# Binder substitutions against a Streptomyces N-acetyltransferase

The target is an N-acetyltransferase from Streptomyces.

Target sequence: MESQGDGYTPVCTESAEVRSATKSDLPQVVALDIAAYGGEAYSPHVLRQLLDVHGEGVLVLEGREGFEDGDGPGALLGYVLVANSSRTQVSWVLDLVVDKRYQGLGFGRRLLSAAVRRAERDGVHAVRVTVEPGNRTAVGLYRSLDFVVEADDPDYFGPGERRLVMTRLATRYPMR

Starting binder sequence: SEDDEQELRVLRNLLRGFKSFVKKLQRELDRLREDGGDDDEIEEVEEQIADARKMIREINRMIAAILA

Co-folded model of the target and the binder:
Amino acid sequence: MESQGDGYTPVCTESAEVRSATKSDLPQVVALDIAAYGGEAYSPHVLRQLLDVHGEGVLVLEGREGFEDGDGPGALLGYVLVANSSRTQVSWVLDLVVDKRYQGLGFGRRLLSAAVRRAERDGVHAVRVTVEPGNRTAVGLYRSLDFVVEADDPDYFGPGERRLVMTRLATRYPMR
Amino acid sequence: SEDDEQELRVLRNLLRGFKSFVKKLQRELDRLREDGGDDDEIEEVEEQIADARKMIREINRMIAAILA
Repeated sequence: MESQGDGYTPVCTESAEVRSATKSDLPQVVALDIAAYGGEAYSPHVLRQLLDVHGEGVLVLEGREGFEDGDGPGALLGYVLVANSSRTQVSWVLDLVVDKRYQGLGFGRRLLSAAVRRAERDGVHAVRVTVEPGNRTAVGLYRSLDFVVEADDPDYFGPGERRLVMTRLATRYPMR
Repeated sequence: SEDDEQELRVLRNLLRGFKSFVKKLQRELDRLREDGGDDDEIEEVEEQIADARKMIREINRMIAAILA
């Protein structure tokens, strides 16, 4: 087999943009979630309701003009879902997905950083996430954004569903 | 103020969580040392304790700043 196949390395990471999700994004978000989690993906009904309830906390990574990889401009490369609670002043990262074709290019960090900044501007005091201990890439990403393990629950989602709870303190801002 | 009181409540809850986790990790560390645990395991637990204690110091500093 010739070595000239699809060895193209994307050169257009700067031509992808993080923005707030809209309802028209839902089919692509559903597809990203299914590709990442299969049968454990959020159902389309749940994702629609999460968008209706937490719309400001749902961000997508969209290929812009000049983005020539994959499905071209307008394609979603990933998304992040953050549930903010005004009552508790703590947010949870409920999902962070990057299209498998674009992993390892810093897109997860861009999505997560944008979601954290938005939650902090909205006045939360901390951001939490759960992660499987064996997912060293995700744990490393969260650590690089100042998340620290707060708990290790062997049965977080039920028997044998071990998760770390990792927590980042919000950057403090003066009250206005 | 009520905003400060809410922030203190959140910070104190986080502080309790990290302190409880440190106690759990210290018990695990003691067990590993008594049972001749792998050096890499011991070092990993020690690092987790250090990280959590750094977070505890940060939270205490934030609480002190609010109360000042």

All structures and binding outcomes here are computed predictions, with no affinity measurements behind them.

## Glu7→Tyr + Val10→Phe + Arg33→Lys + Gln48→Arg

In the starting binder, the first parent sequence, Glu7 and Val10 of helix 1 rest against target His125, and Glu7 forms a salt bridge with target Arg172. Binder Arg33 (helix 1) and Gln48 (helix 2) have no persistent target contact. What do these substitutions do together?

Prediction: The candidate is a better predicted binder and becomes the parent sequence. Tyr7 keeps the contact with target His125, while Phe10 also reaches target Val90 and Ala126. Arg48 pairs with target Asp152 and touches Leu164, though near the target's like-charged Arg162. Lys33 stays off the interface. Elsewhere, binder Glu47 and Met62 gain packing contacts, while Gln6, Phe21 and Lys24 give up some interactions. The larger ring at position 10 plausibly buries more nonpolar surface, but no substitution can be credited alone.

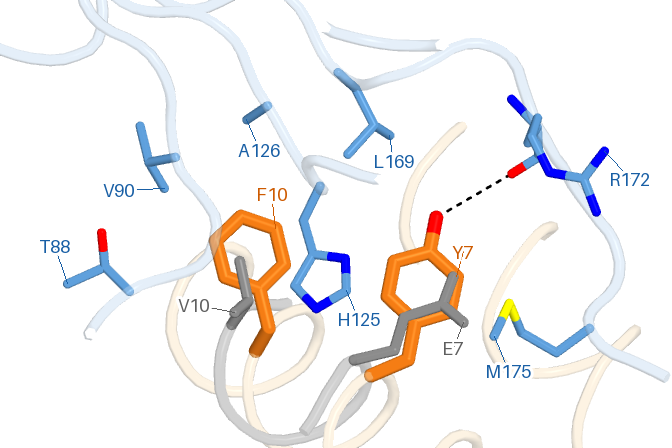
Val10→Phe and Glu7→Tyr, with old side chains gray, new ones orange, and target residues including Val90, His125, Ala126 and Arg172 blue. The close-ups each come from a single predicted structure, whose polar contacts are dashed; the discussion ignores those that don't recur across predictions.

## Asp51→Asn

Binder Asp51, on helix 2, forms a salt bridge with target Arg143. How does a neutral amide of similar size compare?

Prediction: It gives a poorer predicted binder, so Asp51 stays. Asn51 only grazes target Arg143 and Val148. Because the shape changes little, the lost negative charge is the likely cause.

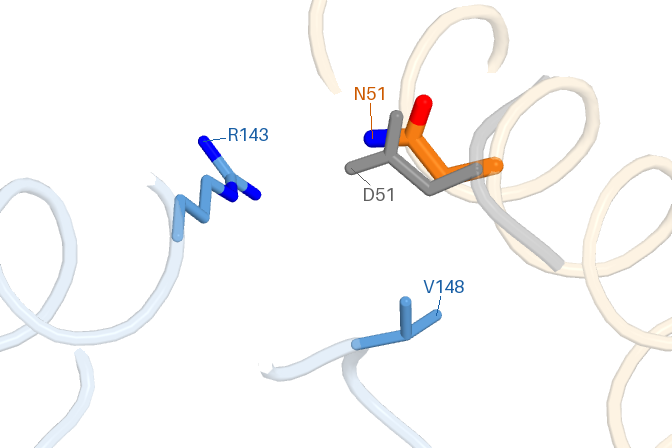
Asp51→Asn beside target Arg143 and Val148.

## Asp3→Ser + Phe10→Ile + Phe18→Ile + Arg48→Asn

On binder helix 1, Asp3 has no lasting target contact, Phe10 covers target Val90, His125 and Ala126, and Phe18 lies against target Val148 and Glu150. Binder Arg48 contacts target Asp152 and Leu164. How does this candidate fare?

Prediction: The combination is predicted to be severely damaging and is dropped. The binder cannot be placed reliably, so its new contacts are unknown. Losing both aromatic rings may remove much of the packing, although the individual effects cannot be separated.

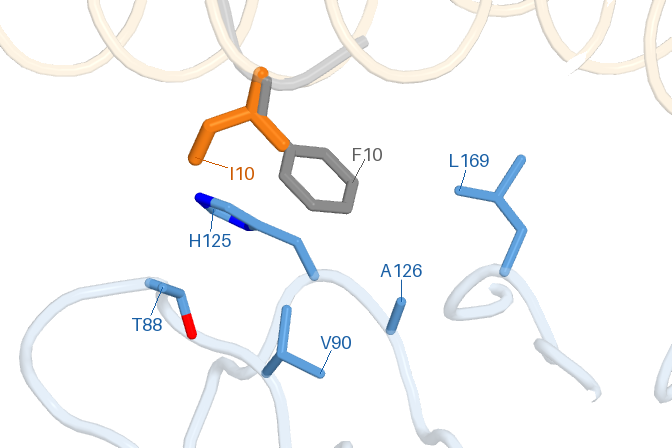
Phe10→Ile laid onto the earlier design's pose, near target Val90, His125 and Ala126.

## Phe18→Tyr

Binder Phe18 sits against Val148 and Glu150 on a target strand. What follows from adding a hydroxyl to its ring?

Prediction: This is a far poorer predicted binder, and Phe18 is retained. Tyr18 touches target Val148, Val149 and Glu150 and hydrogen-bonds to the Val148 backbone, so the contacts do not explain the loss. One possibility is that taking the hydroxyl out of water costs more than the new bond repays.

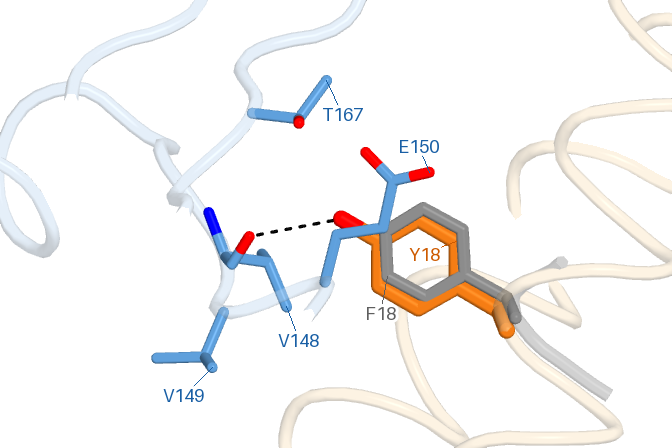
Phe18→Tyr with target Val148, Val149, Glu150 and Thr167.

## Phe18→Asn

What if the same binder ring, lying on target Val148 and Glu150, is exchanged for a small polar amide?

Prediction: The substitution is predicted to be highly damaging, leaving the parent sequence unchanged. No dependable bound arrangement emerges. Asparagine probably supplies too little nonpolar surface and, like tyrosine, brings a polar group to a site that seems to disfavor one.

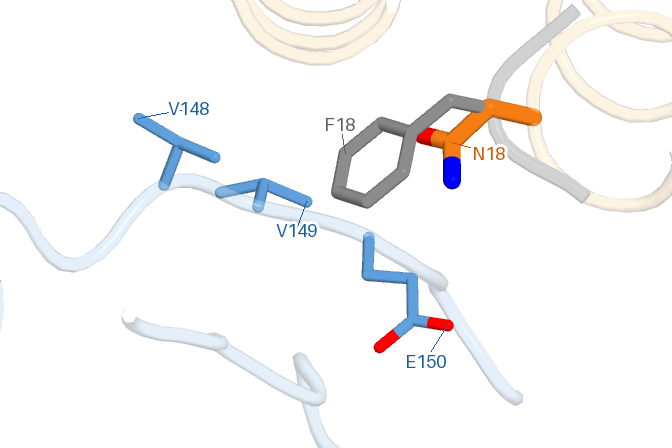
Phe18→Asn with target Val148, Val149 and Glu150.

## Phe10→Tyr

Binder Phe10 rests on target Val90, His125 and Ala126. What does a ring hydroxyl do here?

Prediction: It is predicted to be tolerated, with essentially no change, and is not carried forward. Tyr10 has the same partners, suggesting that the shared ring does the work. Contacts appear elsewhere, from binder Asp4, Tyr7 and Leu14 to target Tyr173, Arg172 and Leu169 respectively, but bring no clear gain.

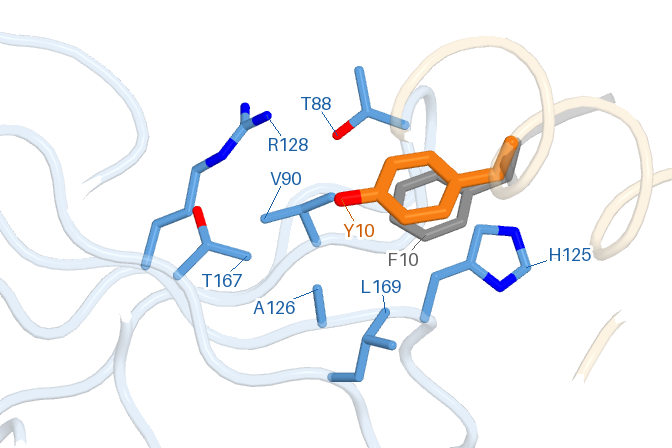
Phe10→Tyr among target residues including Val90, His125 and Ala126.

## Glu47→Asp

Binder Glu47, on helix 2, lies along target Arg143 and forms a salt bridge with it. What is the effect of shortening this acid?

Prediction: The candidate is a comparable predicted binder, and Glu47 remains. Asp47 makes only marginal contact with target Arg143, which suggests that the original salt bridge contributes little.

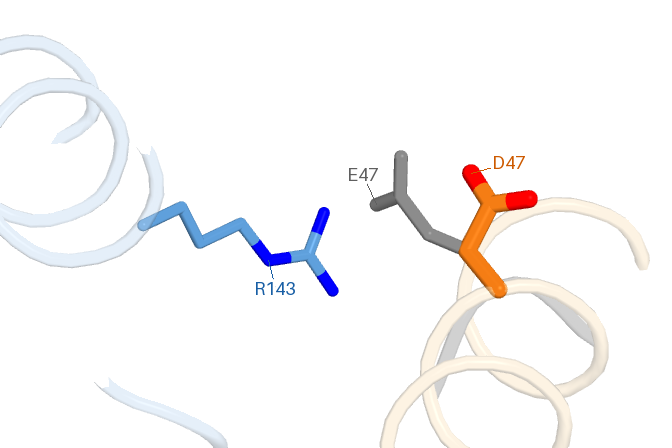
Glu47→Asp beside target Arg143.

## Leu25→Lys

Binder Leu25, on helix 1, makes no consistent contact with the target. How does lysine perform in its place?

Prediction: The substitution is predicted to be advantageous and joins the parent sequence. Lys25 lies against target Asp152 and forms a salt bridge with it. The long, positive side chain apparently gains enough from this acid to outweigh repulsion from nearby target Arg162.

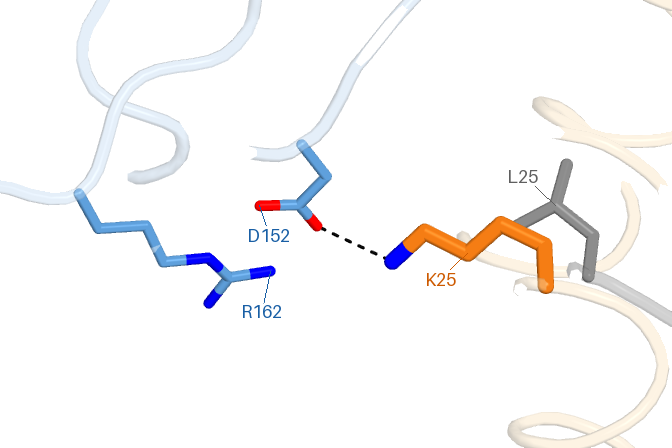
Leu25→Lys with target Asp152 and Arg162.

## Leu11→Pro

Binder Leu11, within helix 1, touches target Leu169. What happens with proline at this position?

Prediction: A much poorer predicted binder results, and Leu11 is kept. The complex cannot be modelled with confidence. Proline lacks the backbone amide hydrogen needed for helical hydrogen bonding, so it probably distorts the helix carrying binder Phe10 and Phe18.

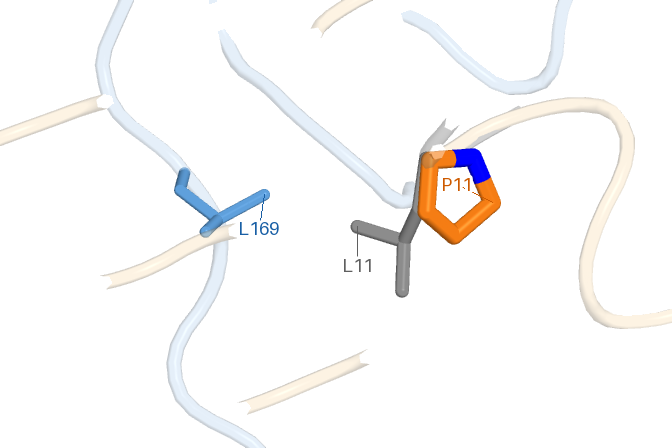
Leu11→Pro laid onto the earlier design's pose, beside target Leu169.

## Met62→Arg

Binder Met62, on helix 2, also touches target Leu169. How does arginine compare?

Prediction: Arginine makes a better predicted binder and is carried forward. Arg62 preserves the contact with target Leu169 and adds a hydrogen bond to the backbone of target Ala170. Its aliphatic stem likely stands in for methionine while its polar tip supplies the gain. Meanwhile, binder Arg48 leaves target Asp152, Arg162 and Leu164 and approaches target Arg143.

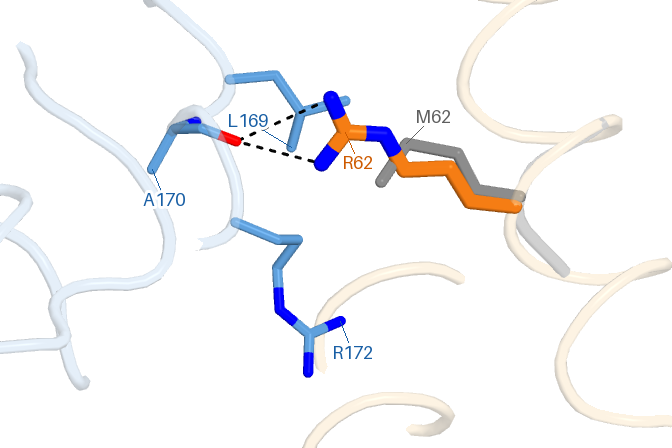
Met62→Arg with target Leu169, Ala170 and Arg172.

## Ile59→Ser

Binder Ile59, on helix 2, only brushes target Leu169. What does a small polar side chain do here?

Prediction: Serine is predicted to be damaging, so Ile59 stays. Ser59 has similarly faint contact with target Leu169, binder Phe10 now reaches that leucine, and binder Arg48 moves away from target Arg143. These contacts do not account for the loss. Isoleucine may instead help hold the binder's helices together.

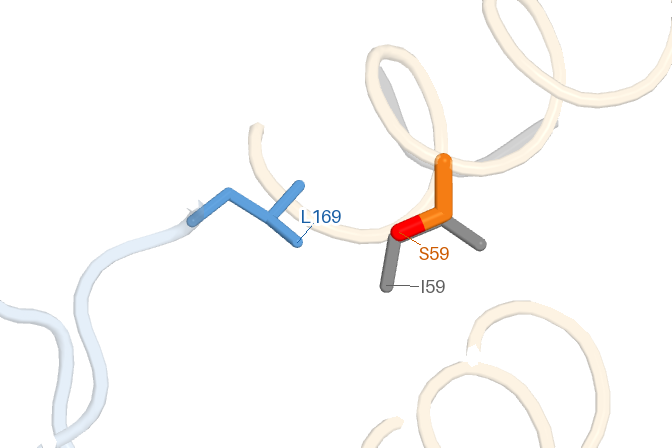
Ile59→Ser near target Leu169.

## Glu47→Gln

Binder Glu47 engages target Arg143 through both packing and charge. What if its length is kept and its charge removed?

Prediction: The candidate is about as good a predicted binder as the parent sequence, which stands. Gln47 still lies along target Arg143 without the salt bridge, and binder Arg48 returns to target Asp152 and Leu164. That shift could compensate, but the result agrees with Glu47→Asp in suggesting that this bridge is dispensable.

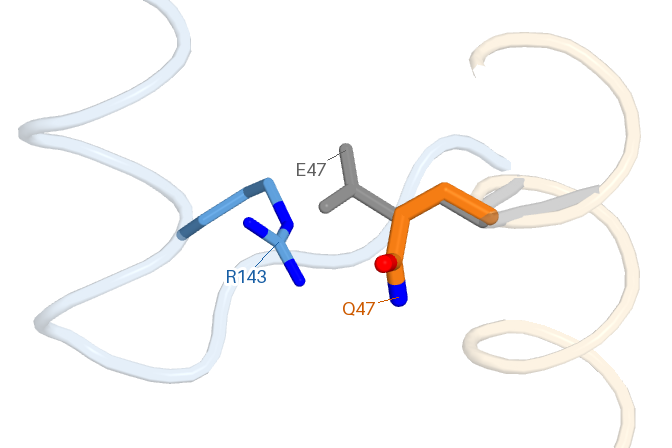
Glu47→Gln beside target Arg143.

## Arg48→Tyr

In the parent sequence, binder Arg48 touches target Val149 and sits near the positive target Arg143. How does an uncharged aromatic residue fare?

Prediction: Tyrosine is predicted to be tolerated without clear benefit and is not adopted. Tyr48 rests on target Val149 and Leu164, while binder Phe10 loses contact with target Val90. Any relief of charge repulsion may be offset by that loss.

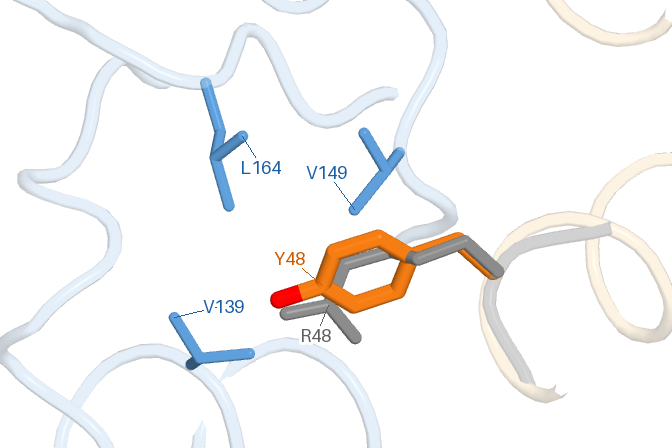
Arg48→Tyr with target Val139, Val149 and Leu164.

## Tyr7→Glu + Phe21→Met + Lys25→Leu + Arg48→Leu

On binder helix 1, Tyr7 touches target His125, Phe21 spans target Val149, Glu150 and Ala151, and Lys25 pairs with target Asp152. Binder Arg48 touches target Val149. What is the combined effect?

Prediction: The candidate is a far poorer predicted binder and is set aside. Glu7 and Met21 keep their predecessors' partners, but Leu25 loses the salt bridge and Leu48 only skims target Arg143 and Val149. Binder Glu47 also loses its packing against target Arg143. Reversing the favorable Leu25→Lys substitution probably contributes, though the share of each change is unresolved.

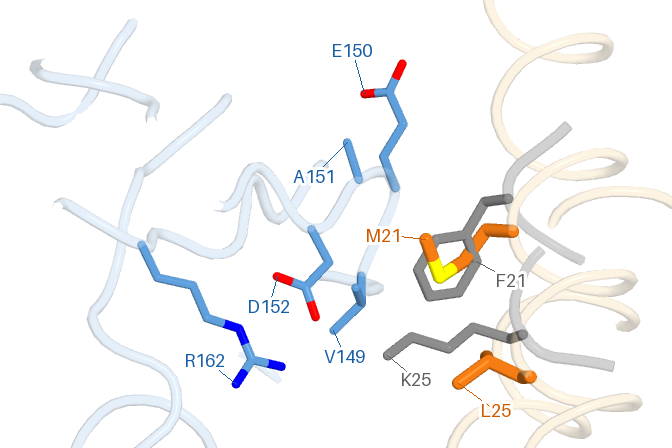
Phe21→Met and Lys25→Leu with target Val149, Glu150, Ala151, Asp152 and Arg162.

## Phe18→Val

Binder Phe18 still covers target Val148 and Glu150. How does a smaller nonpolar side chain compare?

Prediction: Valine is predicted to be damaging, and Phe18 remains. Val18 scarcely reaches target Glu150 and loses Val148, although binder Leu14 gains contact with target Leu169. The penalty is milder than those of tyrosine and asparagine in an earlier parent sequence, suggesting that both nonpolar character and size matter.

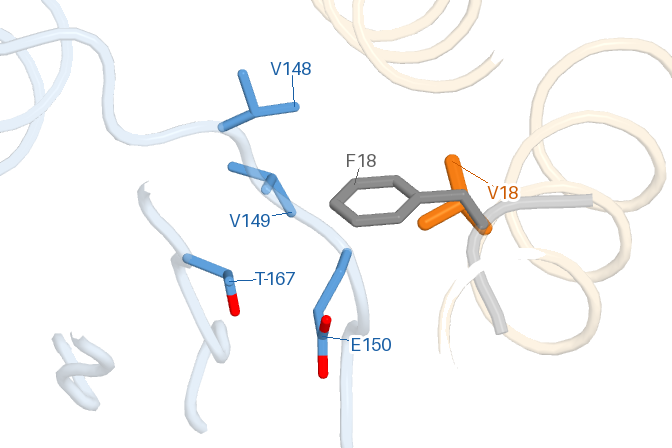
Phe18→Val with target Val148, Val149, Glu150 and Thr167.

## Glu7→Tyr + Val10→Phe + Leu25→Lys + Arg33→Lys + Gln48→Arg + Met62→Arg

These retained substitutions give the best design overall, a far better predicted binder than the start, with a confidently modelled interface.

Final binder sequence: SEDDEQYLRFLRNLLRGFKSFVKKKQRELDRLKEDGGDDDEIEEVEERIADARKMIREINRRIAAILA

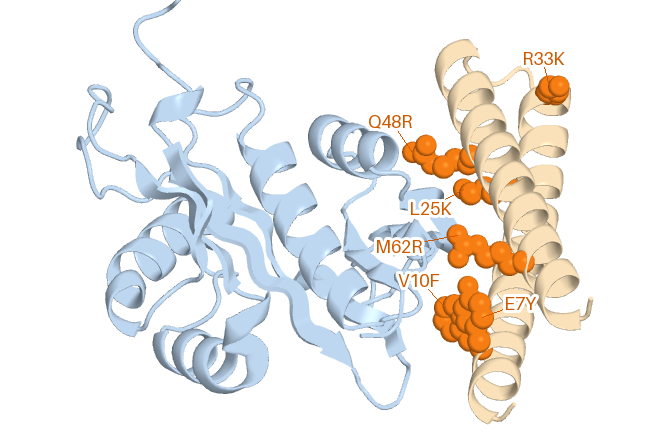
The final complex, with the target pale blue, the binder pale orange and side chains that differ from the start as orange spheres.

## What this target wants from a binder

On binder helix 1, the predictions favor an aromatic face. Position 18 prefers phenylalanine over every alternative tried against target Val148 and Glu150, whereas position 10 accepts phenylalanine or tyrosine against target Val90, His125 and Ala126. Binder Tyr7 and Phe21 extend this face, although neither is tested alone. Position 25 favors a lysine that reaches target Asp152.

On helix 2, the predictions favor an acid at position 51 facing target Arg143, and arginine at 62 to combine packing against target Leu169 with a backbone hydrogen bond. Binder Met55 touches target Val148 and Leu169 but is never varied. Positions 47 and 48 are more permissive, accepting aspartate or glutamine at the former and tyrosine at the latter.

The predictions disfavor polar or small side chains at binder position 18, neutralizing Asp51, proline at 11 and serine at 59. The latter two suggest that supporting the binder's own fold matters alongside making contacts with the target.